Student: The target is a hemerythrin from Desulfuromonadia: MATIAWKEIYQTGIVALDDEHKQLVAQIDRLFQAVRDKQGDDVLQETFEMLKDYTEKHFQHEEKLMQEYGFPGLEEHRQIHQQLRDSVDDMISRNSSDPQQLAKELLAFLRVWLLEHIVNVDKKYGVFLESRAGRFIS

The starting design is a 79-residue minibinder: NRNSSRGLSRRERRRRMRRYIGSKIYELAKRIVEYLKENGLVSKEKLDKLEDAVDYMEVFLSDPDEMEKLVKEFFKILQ

Structure prediction before any mutation:
């Protein structure tokens, strides 16, 4: 059976942040399996709760590190984070008569977010922070 | 209801066709990935991206908009 596992392409190289990204990937896997089994409603609230916590704590952690080390893209990254918070809040606020369909839409959203944000955007600060802070990688 | 007793409604037939086509796309994409993997024709990074797209096709077989996005992504990775 296919699962959504952690993959090398998700790594930023910053261990603490990669550990937090692994928690998101694990939740995506739980949602994926539930949607596949037509039980997306069983995992929907758990996923929303994790995303609310993630967008509060993980985004703050990323932004703090970017600020501490002077990442020049910090303000652009904050704007992307705000757009993602707004999207999460919108999906949480939906009163769906079809929770399985909402779970599928959430899964599609999280997949795009994972590929676009972590793989393409977060890696930029990973390269920068690694060069400045090397010892955080270990 | 005569339509119910004679089989599927027009909406149900269209839904079945979408799922059928989606499943064939999924099966083909899986075979392409297997071929690429067995013959070492793409990098590990590309293989990871292709497998990810194919895994998601499985849950969107009846969703033509999402399937179209996944197919476009799949062939962009292959370029």
């Amino acid at each position: 059976m296919a699962t959504i596992a952690w993959k090398e392409i998700y790594q930023t190289g910053i261990v603490a942040l990669d550990d937090e990204h692994k928690q998101l990937v694990a939740q995506i896997d739980r949602l994926f399996q539930a949607v596949r089994d037509k039980q997306g409603d069983d995992v929907l609230q758990e996923t929303f709760e994790m995303l609310k916590d993630y967008t509060e704590k993980h985004f703050q952690h990323e932004e703090k590190l970017m600020q501490e080390y002077g990442f020049p893209g910090l303000e652009e990254h904050r704007q992307i984070h705000q757009q993602l918070r707004d999207s999460v809040d919108d999906m949480i606020s939906r009163n769906s008569s079809d929770p399985q369909q909402l779970a599928k839409e959430l899964l599609a959203f999280l997949r795009v977010w994972l590929l676009e944000h972590i793989v393409n955007v977060d890696k930029k600060y990973g390269v920068f922070l690694e060069s400045r802070a090397g010892r955080f990688i270990s | 209801n005569r339509n119910s007793s004679r089989g599927l409604s027009r909406r149900e037939r269209r839904r079945r066709m979408r799922r059928y086509i989606g499943s064939k796309i999924y099966e083909l994409a899986k075979r392409i990935v297997e071929y690429l993997k067995e013959n070492g024709l793409v990098s590990k990074e590309k293989l990871d991206k292709l497998e990810d797209a194919v895994d998601y096709m499985e849950v969107f077989l009846s969703d033509p908009d999402e399937m179209e996005k996944l197919v476009k992504e799949f062939f962009k990775i292959l370029q």

How does it sit on the target?

Tutor: Mostly along its second helix. Binder Glu45 and Asp48 lie against target Ile9, Asp55 against target Ala2, and Val59 against target Phe32 and Arg36. Binder Tyr56 rests on target Ile4, Leu107 and Arg111. In the following loop, Phe60 covers target Lys104, Leu107 and Ala108, and Asp63 pairs with that lysine. Target Arg111 also meets binder Leu70 and forms salt bridges with binder Asp52 and Glu73. All structures and changes in binding here are predictions, not measurements.

Student: Call the best design so far the template, with each step making replacements in it. Which way does affinity move with K49R+E58D+L70V?

Tutor: Downward, by prediction. In the template, Lys49 grazes target Ile9, Glu58 grazes target Ala2, Phe32 and Arg36, and Leu70 leans on target Arg111. Shortening the latter two side chains may put their partners out of reach, but the variant has no reliable pose to check.

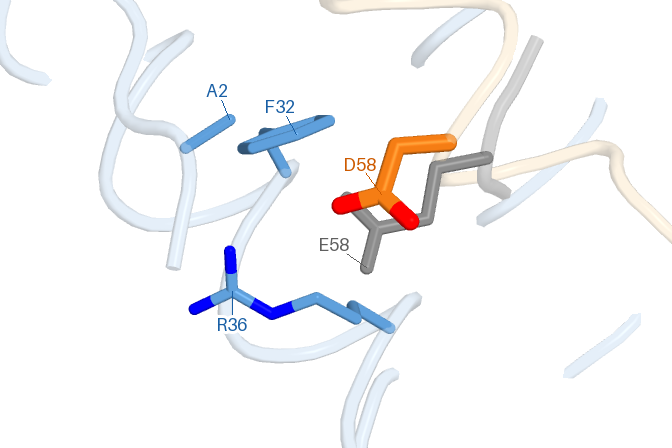
Binder E58D beside target Ala2, Phe32 and Arg36, with the old side chain gray, the new one orange and target residues blue. Each close-up shows one of several predicted models, with close polar atoms joined by dashes; the description keeps to bonds found in a majority of the models.

Student: How does Y56F+F60L+F75L bind compared with the template?

Tutor: It is predicted to bind more weakly. Position 56 loses its hydroxyl, and position 60 loses the ring covering target Lys104, Leu107 and Ala108. Binder Phe75, in the third helix, has no steady contact to lose. The new placement is uncertain, and no single replacement can be blamed.

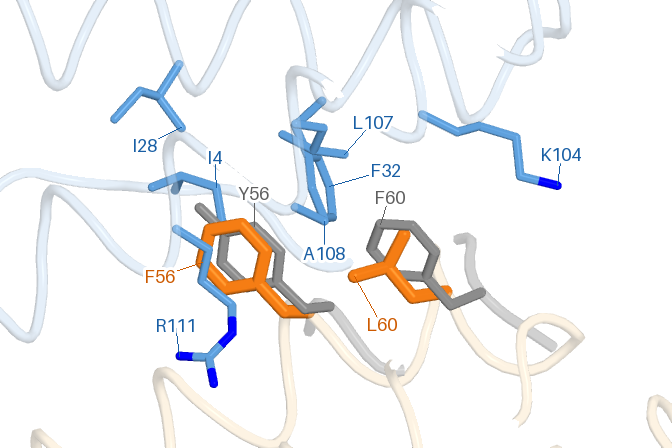
Binder Y56F+F60L near target Ile4, Lys104, Leu107, Ala108 and Arg111.

Student: Does D48E+K49R make the binder stickier?

Tutor: Yes, it is modelled as stickier, and it becomes the template. Like Asp48, Glu48 touches target Lys7 and Ile9, but it also hydrogen-bonds to the backbone of target Glu8 and Ile9. Binder Lys44 gains a salt bridge with that Glu8, while Arg49 still only brushes target Ile9. Glutamate's extra reach plausibly outweighs the like charge nearby, though the replacements are not separated.

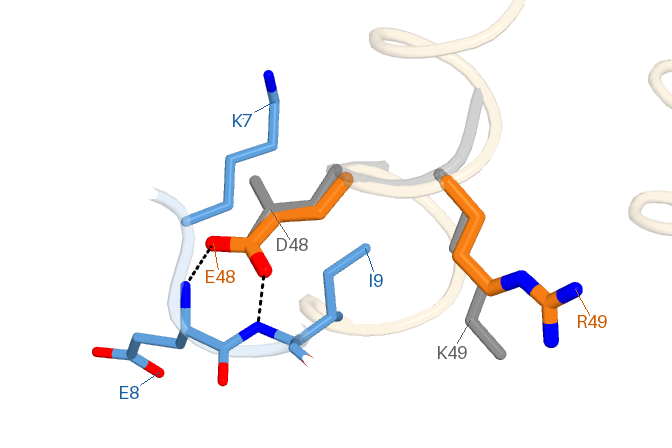
Binder D48E+K49R beside target Lys7, Glu8 and Ile9.

Student: Is Y26R+F60Y a tighter or a looser binder than the template?

Tutor: Tighter, in the prediction, so both replacements carry forward. Tyr60 keeps phenylalanine's contacts and adds hydrogen bonds to the backbone of target Lys104 and Ala108. In the first helix, Arg26 just reaches target Ala2, where Tyr26 has no steady contact. The added hydrogen bonds seem the likelier cause.

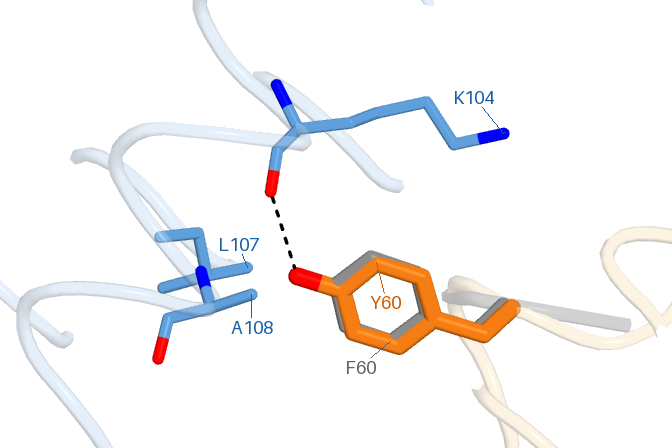
Binder F60Y with target Lys104, Leu107 and Ala108.

Student: Where does affinity go with D52W+Y60E?

Tutor: Sharply downward, as computed, with no dependable pose. Bulky tryptophan cannot keep Asp52's salt bridge to target Arg111, and glutamate puts a charge where Tyr60's ring covers nonpolar target Leu107 and Ala108. Either could be costly.

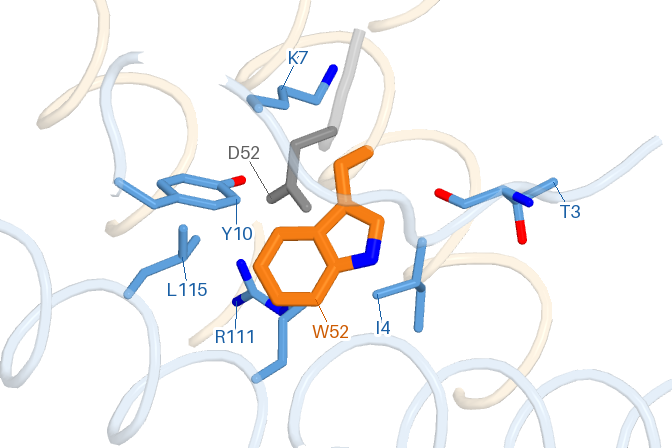
Binder D52W among target Ile4, Lys7, Tyr10, Arg111 and Leu115.

Student: Describe how E48D+V59I binds compared with the template.

Tutor: It is expected to bind more weakly. The shorter Asp48 keeps only target Lys7, giving up the backbone hydrogen bonds, and binder Lys44 loses its salt bridge. Ile59 retains valine's contacts with target Phe32, Val35 and Arg36 and adds target Lys104 and Leu107, which apparently does not compensate.

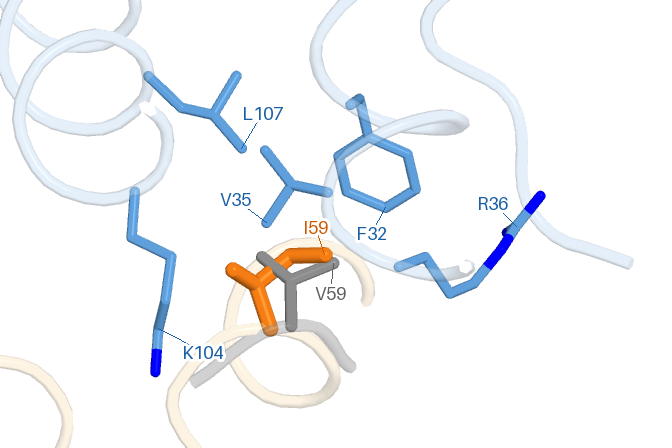
Binder V59I with target Phe32, Val35, Arg36, Lys104 and Leu107.

Student: Is the binder stickier with Y56D+L70W?

Tutor: No, it is predicted to be far less sticky, and it cannot be placed with confidence. Tyr56 sits among target Ile4, Phe32, Leu107 and Arg111, a largely greasy site where burying aspartate should be expensive. Leu70 only skims target Arg111, and the effect of tryptophan there is unclear.

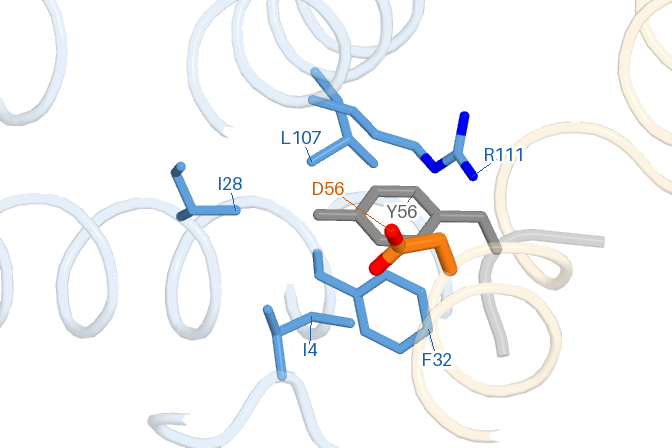
Binder Y56D overlaid on the template's pose, with target Ile4, Ile28, Phe32, Leu107 and Arg111.

Student: Tighter or looser with D52V+E58Q+E66M?

Tutor: Much looser, as modelled. Val52 trades the salt bridge with target Arg111 for contact with target Lys7 and Leu115. Neutral Gln58 loses Glu58's salt bridge to target Arg36, and position 66 grazes target Ala108 either way. The binder also shifts, parting Asp55 from target Ala2 and Tyr56 from target Phe32. Removing these acids together may unsettle the pose.

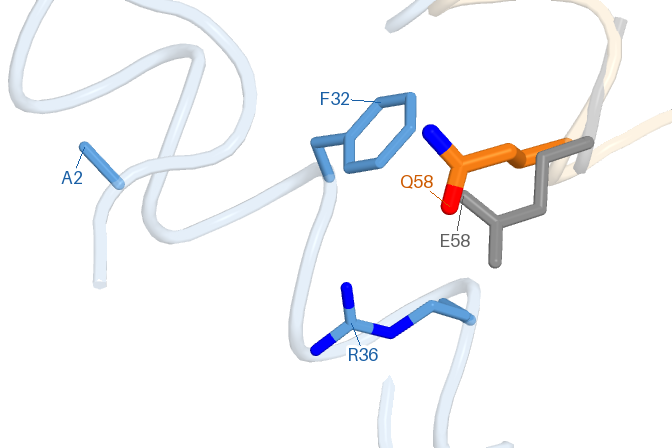
Binder E58Q near target Ala2, Phe32 and Arg36.

Student: Which direction does affinity take with A53I+Y56F+I77V?

Tutor: Predicted affinity stays about level, so the template is kept. Phe56 holds tyrosine's contacts and adds target Ile28 and Leu115. Ile53 loses alanine's faint touch on target Arg111, and position 77 stays out of contact. Binder Asp52 leaves target Arg111 for a salt bridge with target Lys7 and a hydrogen bond to target Tyr10. Gains and losses may cancel.

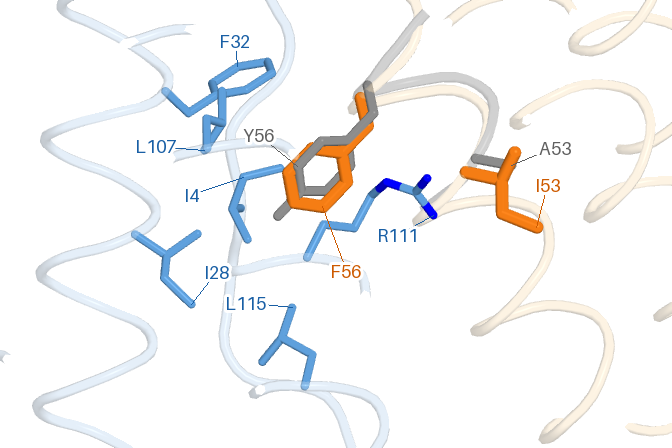
Binder A53I+Y56F with target Ile4, Ile28, Phe32, Leu107, Arg111 and Leu115.

Student: How does E48A+D55E compare with the template?

Tutor: Its computed binding is far weaker. Ala48 touches only target Lys7 and has no carboxylate for the backbone of target Glu8 and Ile9. Glu55 meets target Ala2 just as aspartate does, while binder Tyr56 slips off target Phe32. As with E48D+V59I, losing Glu48 is the natural suspect.

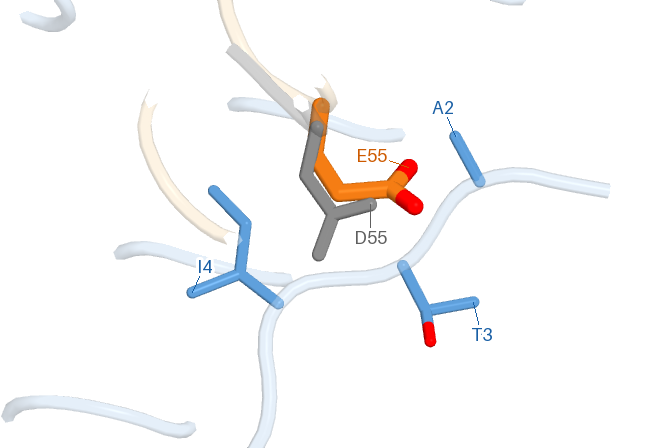
Binder D55E beside target Ala2, Thr3 and Ile4.

Student: Does Y56D+E73Y make it stickier?

Tutor: No, much less sticky by prediction, with no trustworthy pose. Aspartate again replaces the ring facing target Ile4 and Leu107, and Tyr73 lacks the charge that pairs Glu73 with target Arg111. Both Y56D variants fare badly, suggesting that this nonpolar patch disfavors a small acid.

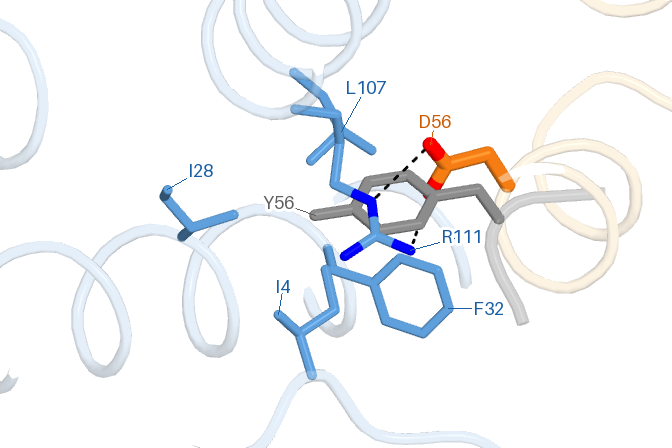
Binder Y56D among target Ile4, Ile28, Phe32, Leu107 and Arg111.

Student: Is G40E+Y56W tighter or looser than the template?

Tutor: Far looser, the prediction says. Trp56 exchanges target Phe32 for Ile28, and binder Val59 leaves target Arg36. Yet binder Arg49, Asp52 and Asp55 gain contacts with target Ile9, Tyr10 and Lys7, respectively, so contacts do not readily explain the drop. Tryptophan may be too large, or the binder's loop may need glycine's flexibility at position 40, which has no steady target contact either way.

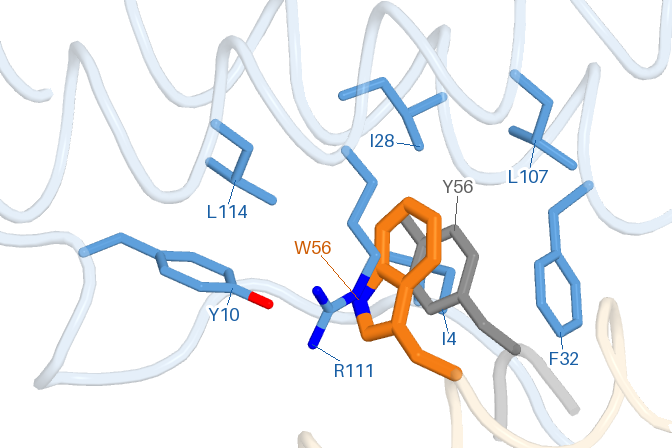
Binder Y56W with target Ile4, Tyr10, Ile28, Phe32, Leu107 and Arg111.

Student: Which way does affinity move with E45I+A53T+D55L?

Tutor: Steeply downward, as modelled. In the template, Glu45 lies on target Ile9, Ala53 brushes target Arg111, and Asp55 meets target Ala2. Greasy replacements for the acids may suit the interface's edges poorly, but the variant's pose is too uncertain to tell.

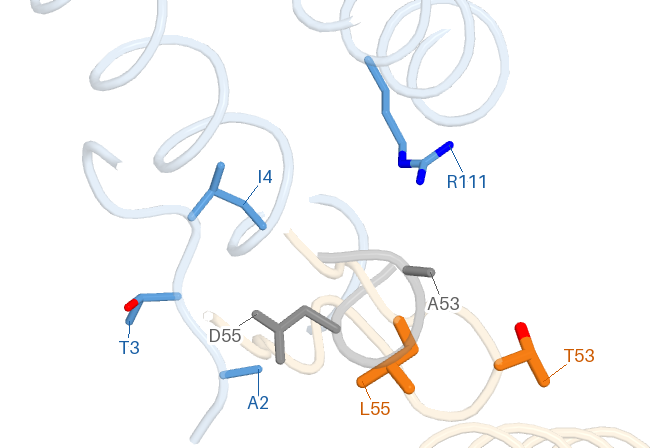
Binder A53T+D55L overlaid on the template's pose, with target Ala2, Thr3, Ile4 and Arg111.

Student: Describe the binding of Y56F+Y60F relative to the template.

Tutor: It is predicted to be weaker. Phe60 loses the hydrogen bonds to the backbone of target Lys104 and Ala108, along with contact to target Leu107, and Phe56 loses target Phe32. Since Y56F is tolerated in an earlier step, suspicion falls on the missing hydroxyl at 60.

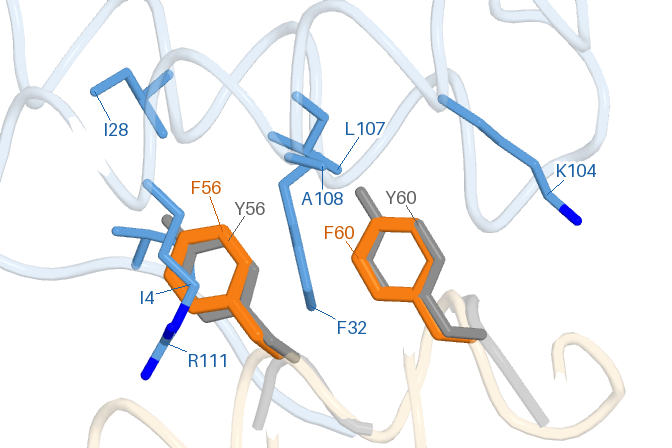
Binder Y56F+Y60F near target Ile4, Phe32, Lys104, Leu107, Ala108 and Arg111.

Student: Does S23A+D52V+Y56F make the binder stickier?

Tutor: Yes, far stickier by prediction, and it becomes the template. Val52 gives up the salt bridge to target Arg111 and settles against target Lys7 and Leu115, while Phe56 swaps target Phe32 for Ile28. Binder Glu51 now pairs with target Lys7, and binder Glu66 with target Arg111. Position 23 has no steady contact before or after. Perhaps a greasier center works when surrounding acids satisfy the target's charges; the earlier D52V variant lacks Glu58 and Glu66. No replacement earns the credit alone.

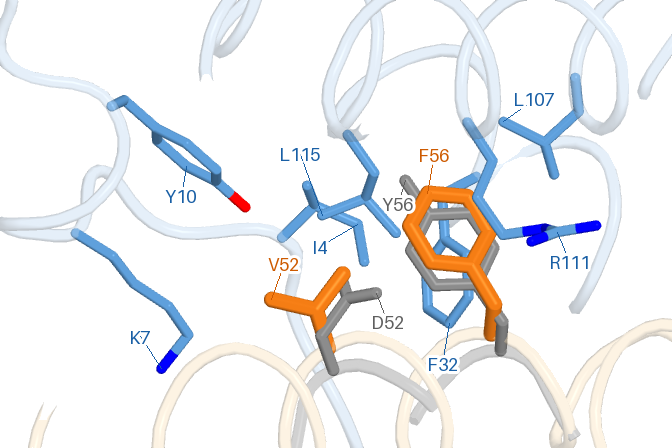
Binder D52V+Y56F among target Ile4, Lys7, Phe32, Leu107, Arg111 and Leu115.

Student: Is I32T+E45D tighter or looser?

Tutor: Neither; its computed affinity roughly matches the template, which stays. Asp45 rests on target Ile9 as glutamate does, and binder position 32 remains off the interface. Binder Asp63 gains a salt bridge with target Lys104, without evident benefit.

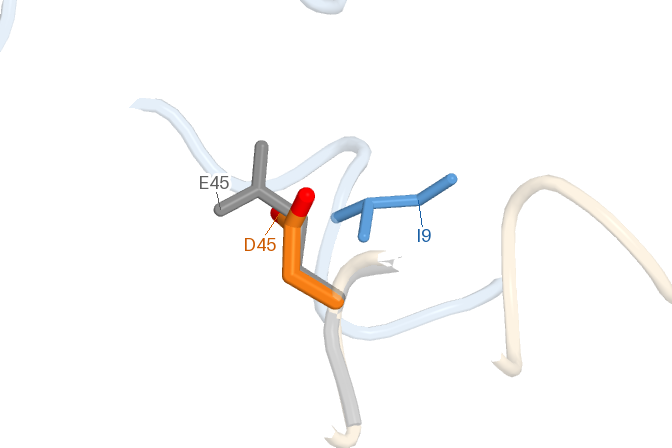
Binder E45D beside target Ile9.

Student: Which design is best overall?

Tutor: The one carrying S23A+Y26R+D48E+K49R+D52V+Y56F+F60Y, which has a confidently modelled interface and is predicted to bind far better than the start: NRNSSRGLSRRERRRRMRRYIGAKIRELAKRIVEYLKENGLVSKEKLERLEVAVDFMEVYLSDPDEMEKLVKEFFKILQ

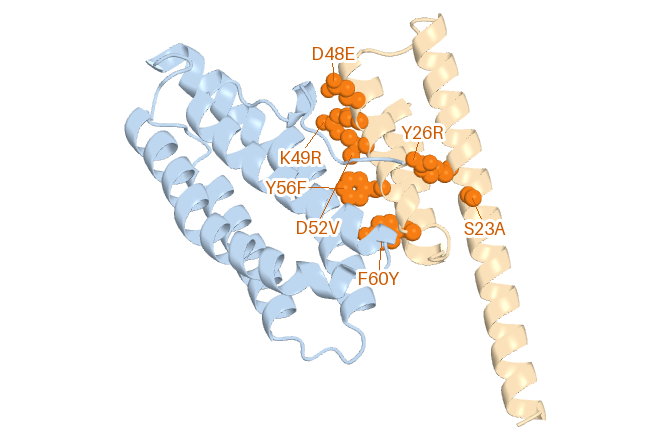
The whole final complex, with the target pale blue, the binder pale orange and side chains that differ from the start as orange spheres.

Student: So what does this target want from a binder?

Tutor: The predictions favor a nonpolar center on the binder's second helix: Val52 against target Leu115, Phe56 among target Ile4, Ile28 and Leu107, and Val59 on target Phe32 and Val35. On either side they favor side chains that hydrogen-bond to the target's backbone, with Glu48 reaching target Glu8 and Ile9, and Tyr60 reaching target Lys104 and Ala108. Complementary charges surround these: binder Lys44 with target Glu8, Glu51 with target Lys7, Glu58 with target Arg36, and Glu66 and Glu73 with target Arg111.

They disfavor variants that shorten Glu48, give up Tyr60, put aspartate or tryptophan at 56, or strip several interface acids at once. Because every step combines replacements, each of these preferences remains an inference.